# An antibody Fv against a PadR-family regulator

The target is a PadR N-terminal domain-containing transcription regulator from Bacillota, and the sequence shown may be just one domain of it. The site is a mostly helical surface where glutamates lie among aromatic, aliphatic and very small residues.

Target sequence: MDKSQMMKGILEGCILKIIDKSETYGYEIVEQLQRYGFADVKEGTLYPLLLRLEKKGLIAATFKPSPLGPKRKYYNLTEPGKEYVAGFYEVWNEVKQTVEEIFSEEAER

The binder is an antibody Fv, with this starting sequence: VH: QVQLVQSGAEVKKPGASVKVSCKASGYNFEQHVMHWVRQAPGQGLEWVGWIIPVVDLTFYAQKFRGRVTMTRDTSISTAYMELSRLRSDDTAVYYCARLPAPSEDSDDVEAPWGRGTLVTVSS VL: QAVLTQPPSVSGAPGQRVTISCTGSSSNIGGGEPVHWYQQLPGTAPKLLIYENNKRPSGVPDRFSGSKSGTSASLAITGLQAEDEADYYCQSKDARRPIRVFGGGTQLTVL

This is the structural model for those sequences.
């Protein structure tokens, strides 16, 4: 099993947390995900996810003008997005604890 | 104007379930977290949980997990809270409300509360 | 089971100043989470009175003020009026979990 398949449902939560830390843009998100070990994530696979998160109302975009270059699309969390991230992390901790418990129960059965 | 209109008072027997509704108007229902808070007679406020309407995601206080279910119908801007296996100590006024969120907006805040739904559990 | 601690009651004469304390812990107020205050008049729903420690919503008189320090917060009411007789609740959030925490409430009596 590769990491990408196991992490498929988790990737959106990680993206949201990266945006929660600071307002950011797609290229920077790709760089951060790759540093955390999501080597398969590229701009072509990230932007559809960002569009979906925006359509879900979890992130909002702002275009910031640049005097020397094209406008850049920056993302920030909405109120639902902020609560979603906190809720996602709580559920993740419960899942992690459940998996660890199941894998450790073999001694007494 | 921002408004939360709740369903009417209910009388239930122990072991039954109750479903309270909360219709929102005057704001974008999907873009704001809806909280449920209850108050037993003569007691303080107790947080029950929240729902994120846009993604239908819920989070419940530990005390209510397994007995409470929060849902919504975005087409009519309405949130619901269902509480099952009712006991006498579930007798309370149940409020829907928007609570202050980490502020990114402006100097002003919208934190409306419904008028409350009295649920009485008696044999 | 986190609860913010408030005195059960306070009282003051018209024109006087009262304060209502709200004590939490490092897991909420002391963890940097803001404190909000609600006024509940008899027979009515709570109404937001102070948000983000010290901000007043439109329509709330400036004789209501809030502050936060360390693990505690305080609501101050100056120039007490008869209509201030109500229950007052503080509310915060767990610093790590999406859990909201209310204080036990304070009954204000205006003598």
């Amino acid at each position: 099993m590769d990491k990408s398949q196991m992490m498929k449902g988790i990737l959106e939560g990680c993206i949201l947390k990266i945006i929660d830390k600071s307002e950011t843009y797609g290229y920077e998100i790709v760089e951060q995900l790759q540093r955390y070990g999501f080597a398969d994530v590229k701009e072509g696979t990230l932007y559809p996810l960002l569009l979906r998160l925006e359509k879900k109302g979890l992130i909002a975009a702002t275009f910031k003008p640049s005097p020397l270059g094209p406008k850049r699309k920056y993302y920030n969390l909405t109120e639902p997005g902020k609560e979603y991230v906190a809720g996602f992390y709580e559920v993740w901790n419960e899942v992690k604890q459940t998996v660890e418990e199941i894998f450790s129960e073999e001694a007494e059965r | 104007q921002v408004q939360l209109v709740q369903s009417g008072a209910e009388v239930k027997k122990p072991g039954a379930s109750v479903k309270v509704s909360c219709k929102a108007s005057g704001y974008n229902f999907e873009q704001h977290v809806m909280h449920w808070v209850r108050q037993a007679p003569g007691q303080g406020l107790e947080w029950v949980g929240w729902i994120i309407p846009v993604v239908d995601l819920t989070f419940y206080a530990q005390k209510f997990r397994g007995r409470v279910t929060m849902t919504r119908d975005t087409s009519i801007s309405t949130a619901y809270m269902e509480l099952s296996r009712l006991r006498s100590d579930d007798t309370a006024v149940y409020y829907c409300a928007r609570l202050p969120a980490p502020s990114e907006d402006s100097d002003d805040v919208e934190a409306p509360w419904g008028r409350g739904t009295l649920v009485t559990v008696s044999s | 089971q986190a609860v913010l601690t408030q005195p059960p009651s306070v009282s003051g004469a018209p024109g006087q100043r009262v304060t209502i304390s709200c004590t939490g812990s490092s897991s909420n107020i002391g963890g940097g989470e803001p404190v909000h205050w609600y006024q509940q008049l008899p027979g009515t729903a709570p109404k937001l009175l102070i948000y983000e420690n010290n901000k007043r919503p439109s329509g709330v008189p400036d004789r209501f003020s809030g502050s936060k320090s360390g693990t505690s917060a305080s609501l101050a009411i100056t120039g007490l009026q008869a209509e201030d007789e109500a229950d007052y609740y503080c509310q915060s959030k767990d610093a790590r979990r999406p859990i909201r925490v209310f204080g036990g409430g304070t009954q204000l009596t205006v003598l």

Binder residues are marked HC (heavy chain) or LC (light chain), and numbering is sequential along each chain. Each mutant is made from, and compared with, the working design, meaning the best so far. All structures here are predicted by computer, and all outcomes are scored at those modelled interfaces rather than measured.

## The CDR loops around the site

The first mutant has glycine in place of HC Glu104, in CDR-H3, and is predicted to be tolerated. Neither residue holds a steady contact with the target, which probably explains why removing a whole charged side chain matters so little. The starting sequence remains the working design.

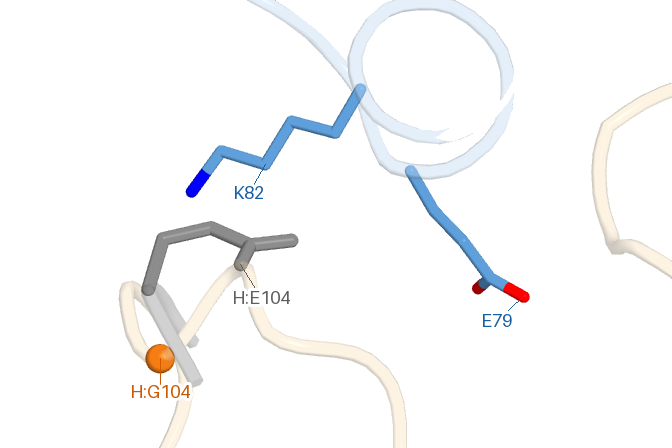
Glycine in place of HC Glu104, with the old side chain in gray, the new residue in orange and target Glu79 and Lys82 in blue. The close-ups each come from a single predicted structure, whose polar contacts are dashed; the text goes by what most predictions agree on, which may be fewer bonds.

With serine in place of HC Gln31, in CDR-H1, computed binding stays about level. Glutamine only brushes target Gly57, Thr78, Glu79 and Pro80, and the shorter serine still grazes Glu79 and Pro80. Such light contacts seem to contribute little, and the edit is not kept.

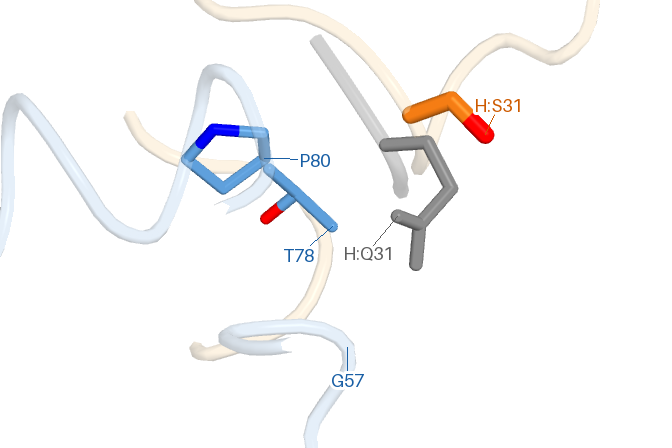
Serine in place of HC Gln31, with target Gly57, Thr78 and Pro80.

Histidine in place of HC Ala101, in CDR-H3, is predicted to be harmless. Both side chains rest against target Glu79. The imidazole ring finds no new partner and apparently adds nothing to what a methyl group supplies, so alanine stays.

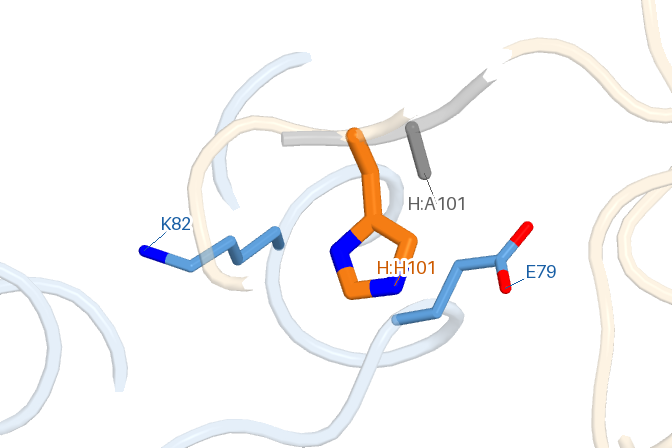
Histidine in place of HC Ala101, with target Glu79 and Lys82.

Lysine in place of LC Arg100, in CDR-L3, is about equal by the score. Arginine forms a salt bridge with target Glu83, and lysine does the same. One long, positive side chain appears to stand in for the other, and the working design is unchanged.

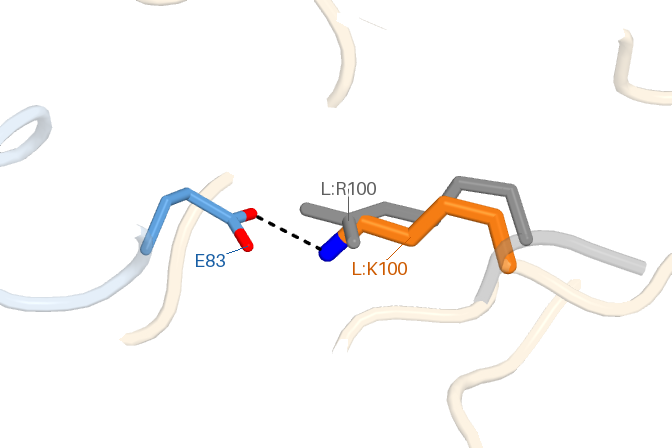
Lysine in place of LC Arg100, with target Glu83.

In CDR-H2, lysine in place of HC Phe59 is predicted to be tolerated. The phenyl ring lies against target Gly87 and Glu90, whereas lysine makes a salt bridge to Glu90. Elsewhere, HC Trp50 loses its hydrogen bond to target Glu83. The gain and the losses may roughly cancel, and phenylalanine is retained.

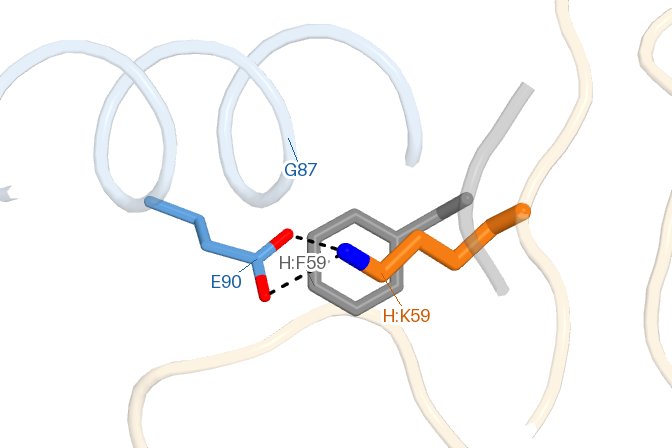
Lysine in place of HC Phe59, with target Gly87 and Glu90.

Tyrosine in place of HC Glu104 leaves computed binding much as it was. Where glutamate has no lasting contact, tyrosine just reaches target Glu79 and Lys82. Since glutamate, glycine and tyrosine fare alike, this position probably lies outside the productive interface. The edit is set aside.

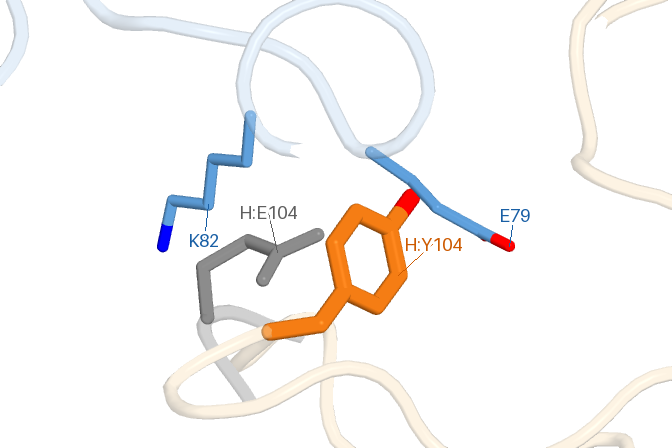
Tyrosine in place of HC Glu104, with target Glu79 and Lys82.

The next mutant, serine in place of LC Arg96 in CDR-L3, is predicted to be harmless. Either residue only skims target Tyr89, so the length and charge of arginine seem dispensable here. With nothing gained, the working design stays as it is.

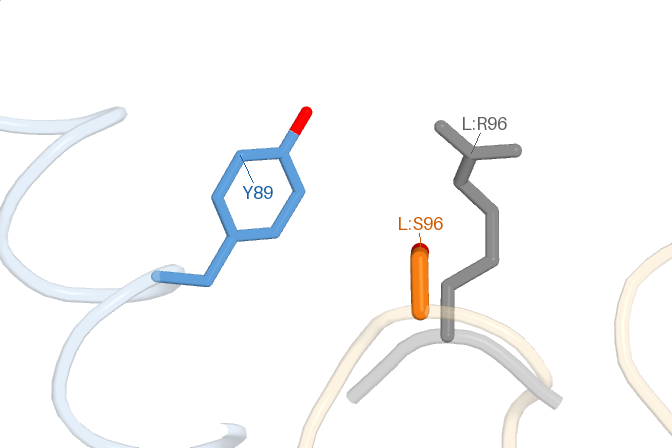
Serine in place of LC Arg96, with target Tyr89.

## The heavy chain and the target helix

Phenylalanine in place of HC Leu57, in CDR-H2, is predicted to be advantageous. Leucine packs against target Tyr84, and phenylalanine keeps that contact while also covering Gly87. Glycine has no side chain and leaves a shallow hollow on a helix, which a flat ring plausibly fills better than a branched chain. The mutant comes out ahead even though LC Arg97 loses its salt bridge to target Glu90, and it becomes the working design.

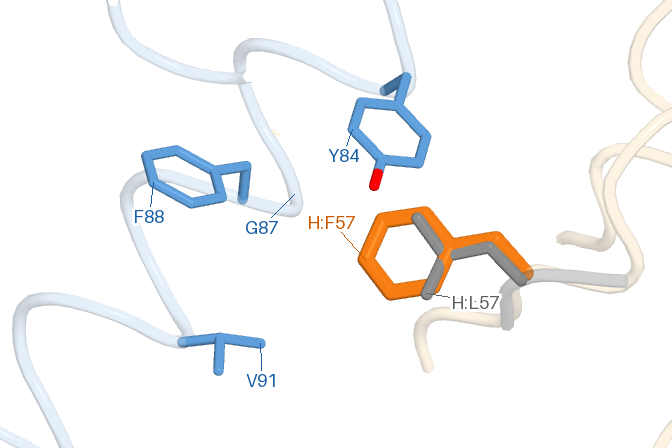
Phenylalanine in place of HC Leu57, with target Tyr84, Gly87, Phe88 and Val91.

With arginine in place of HC Val33, in CDR-H1, computed binding goes down sharply. Valine sits against target Glu79 and Glu83, and its backbone hydrogen-bonds to Glu79. A positive charge might look attractive between these acids, but the mutant cannot be placed reliably on the target, so there are no new contacts to interpret. Arginine may simply be too large for the space. Valine stays.

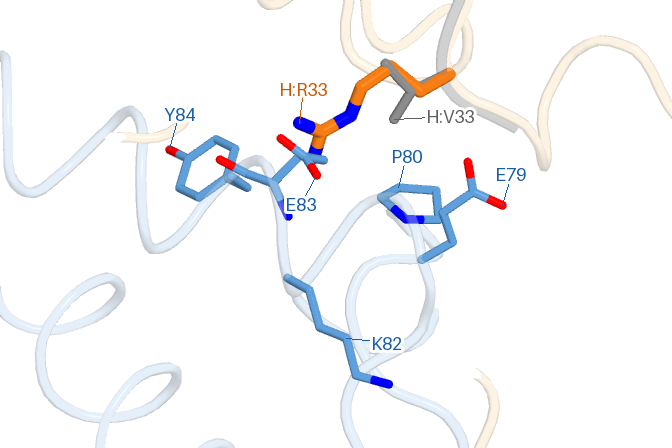
Arginine in place of HC Val33, laid onto the working design's pose, with target Glu79, Pro80, Lys82, Glu83 and Tyr84.

Lysine in place of HC Trp50, in CDR-H2, is far inferior by the score. Tryptophan both hydrogen-bonds to target Glu83 and packs against it. Lysine replaces this with a salt bridge, and LC Arg97 regains its bridge to target Glu90, so the contacts alone do not explain so large a drop. One possibility is that a charged amine is costly to bury here, especially with LC Arg100 already paired to the same glutamate. The edit is dropped.

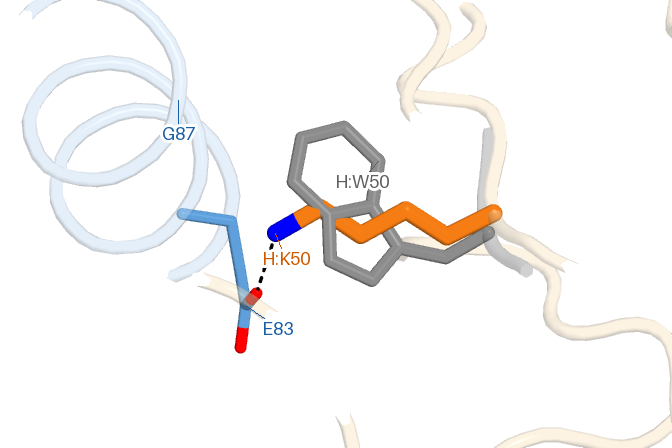
Lysine in place of HC Trp50, with target Glu83 and Gly87.

## Partners of the target's glutamates

Lysine in place of LC Arg97, in CDR-L3, is predicted to be tolerated. In the working design this arginine leans on target Glu90 without a salt bridge, and lysine does likewise. Their similar reach and charge probably account for the tie, and arginine is retained.

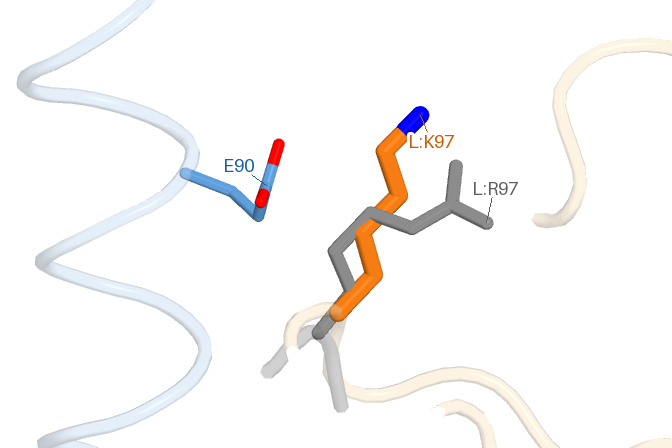
Lysine in place of LC Arg97, with target Glu90.

Asparagine in place of HC Trp50 scores about the same as the working design. Its amide preserves the hydrogen bond to target Glu83, although the ring's packing is gone and HC Val55 loses contact with target Tyr84. Set beside the lysine mutant, this suggests that a neutral hydrogen-bond donor matters more here than bulk. Tryptophan is carried forward.

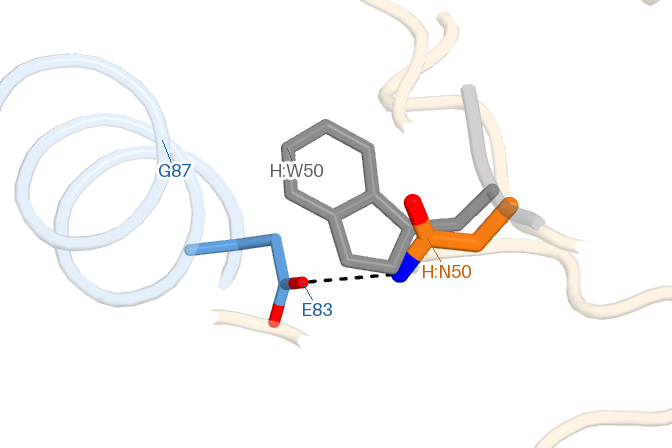
Asparagine in place of HC Trp50, with target Glu83 and Gly87.

Alanine in place of HC Val33 is predicted to be harmful. Valine's packing against target Glu79 and Glu83 fades to a graze, and the backbone hydrogen bond to Glu79 disappears, as does the bond from HC Trp50 to Glu83. With alanine apparently too small and arginine perhaps too large, the position seems to need a close fit. The working design keeps valine.

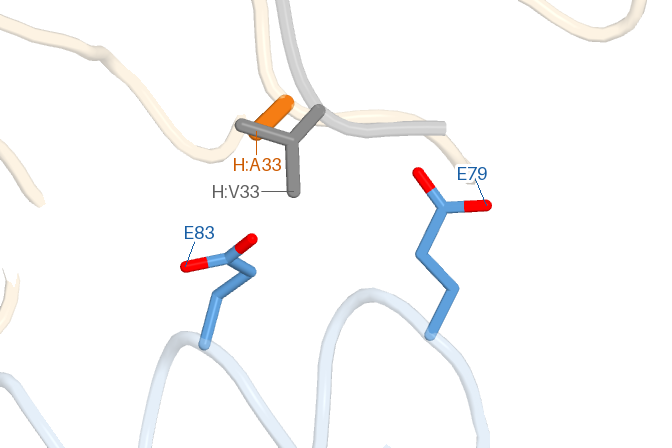
Alanine in place of HC Val33, with target Glu79 and Glu83.

## CDR-L3 and the target helix

Tyrosine in place of LC Pro98 is predicted to be severely damaging. Proline nestles against target Ala86, while the tyrosine mutant yields no trustworthy arrangement of the complex. A large ring may not fit where the loop approaches the helix, though no reliable contacts are available to confirm this. Proline stays.

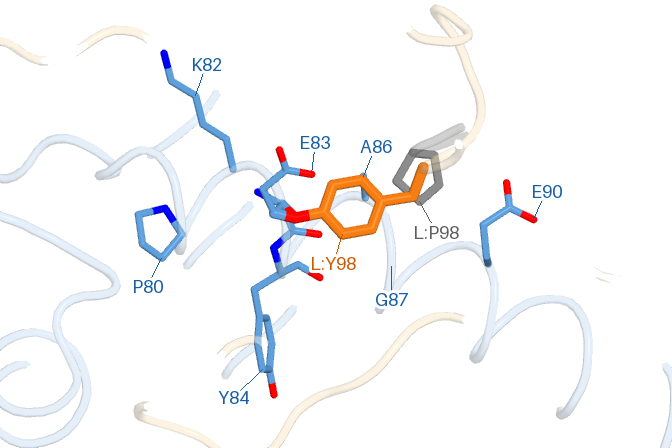
Tyrosine in place of LC Pro98, laid onto the working design's pose, with target residues including Glu83, Ala86, Gly87 and Glu90.

With serine in place of LC Pro98, computed binding goes down. Serine keeps the contact with target Ala86 and adds a hydrogen bond to Glu83 and a backbone hydrogen bond to Glu90. LC Arg97 also recovers its salt bridge to Glu90, while HC Val33 stops packing against target Glu79. These contacts do not readily explain the decline. Proline restricts the backbone, so a looser loop may cost more than the polar bonds return. The edit is not kept.

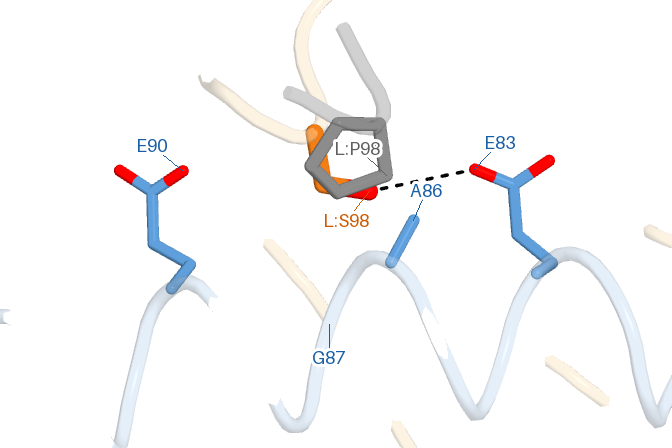
Serine in place of LC Pro98, with target Glu83, Ala86, Gly87 and Glu90.

Histidine in place of LC Arg100 is superior by the score. The salt bridge to target Glu83 becomes a hydrogen bond, and the heavy chain's contacts shift. HC Val33 gains packing against target Pro80 but loses its backbone bond to Glu79. HC Val54 moves from target Pro80 to Lys56, HC Val55 leaves target Leu58, and HC Phe57 reaches target Phe88.

Because lysine at this position makes no real difference in the starting design, the benefit may come from a shorter, largely neutral side chain that lets the interface settle differently. No single contact can be given the credit. This mutant becomes the working design, carrying both HC Phe57 and LC His100.

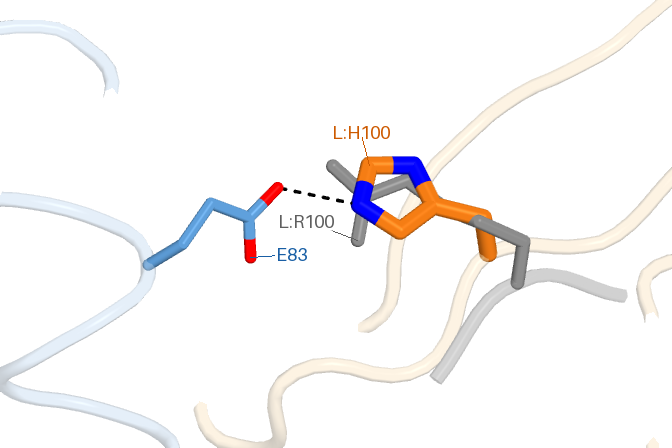
Histidine in place of LC Arg100, with target Glu83.

Serine in place of LC Pro98, now alongside LC His100, is predicted to be strongly harmful. In this background proline lies against target Ala86, Gly87 and Glu90. Serine still meets Ala86 and Glu90 and hydrogen-bonds to the Ala86 backbone, but it gives up Gly87. Packing is also lost between HC Val33 and target Pro80, HC Phe57 and target Val91, and LC Arg97 and target Glu90.

In return, HC Val33 regains its backbone bond to target Glu79, HC Trp50 meets target Gly87, and HC Val55 returns to target Leu58. The penalty is nevertheless larger than before, perhaps because proline now supports a broader patch of packing. The edit is discarded.

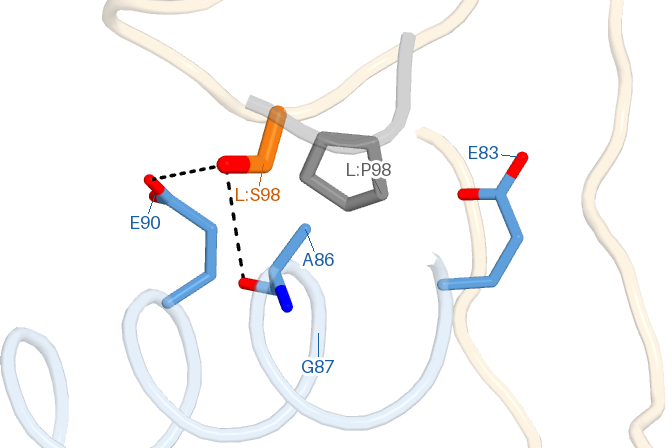
Serine in place of LC Pro98, shown with target Glu83, Ala86, Gly87 and Glu90.

## The whole interface

The best design overall has phenylalanine in place of HC Leu57 and histidine in place of LC Arg100. It is far superior to the start by the score, and its interface is predicted with moderate confidence.

Final sequence: VH: QVQLVQSGAEVKKPGASVKVSCKASGYNFEQHVMHWVRQAPGQGLEWVGWIIPVVDFTFYAQKFRGRVTMTRDTSISTAYMELSRLRSDDTAVYYCARLPAPSEDSDDVEAPWGRGTLVTVSS VL: QAVLTQPPSVSGAPGQRVTISCTGSSSNIGGGEPVHWYQQLPGTAPKLLIYENNKRPSGVPDRFSGSKSGTSASLAITGLQAEDEADYYCQSKDARRPIHVFGGGTQLTVL

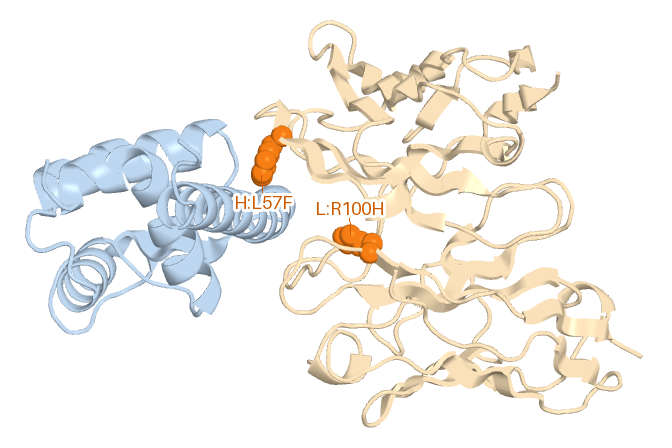
The final complex, with the target in pale blue, the binder in pale orange and the side chains that differ from the start as orange spheres.

The predictions favor a binder that fits closely along the target helix. They prefer an aromatic ring at HC position 57, where phenylalanine covers target Tyr84, Gly87, Phe88 and Val91. They also favor a compact, branched valine at HC position 33, against target Glu79, Pro80 and Glu83, and proline at LC position 98, over target Ala86, Gly87 and Glu90. For target Glu83 they lean toward neutral hydrogen-bonding partners: tryptophan or asparagine at HC position 50, and histidine at LC position 100.

Around this core, HC Ile52, Val54 and Val55 add packing, HC His32 hydrogen-bonds to target Glu79, and framework HC Arg65 forms a salt bridge with target Glu94, although no mutant tests these residues. HC positions 31, 59, 101 and 104 and LC positions 96 and 97 accept the edits tried, without predicted gain.

The predictions argue against arginine or alanine at HC position 33, lysine at HC position 50, and tyrosine or serine in place of LC Pro98. Although the site is rich in glutamate, none of the edits that add a positive charge improves computed binding, and an extra salt bridge or hydrogen bond appears to be a poor substitute for a good fit.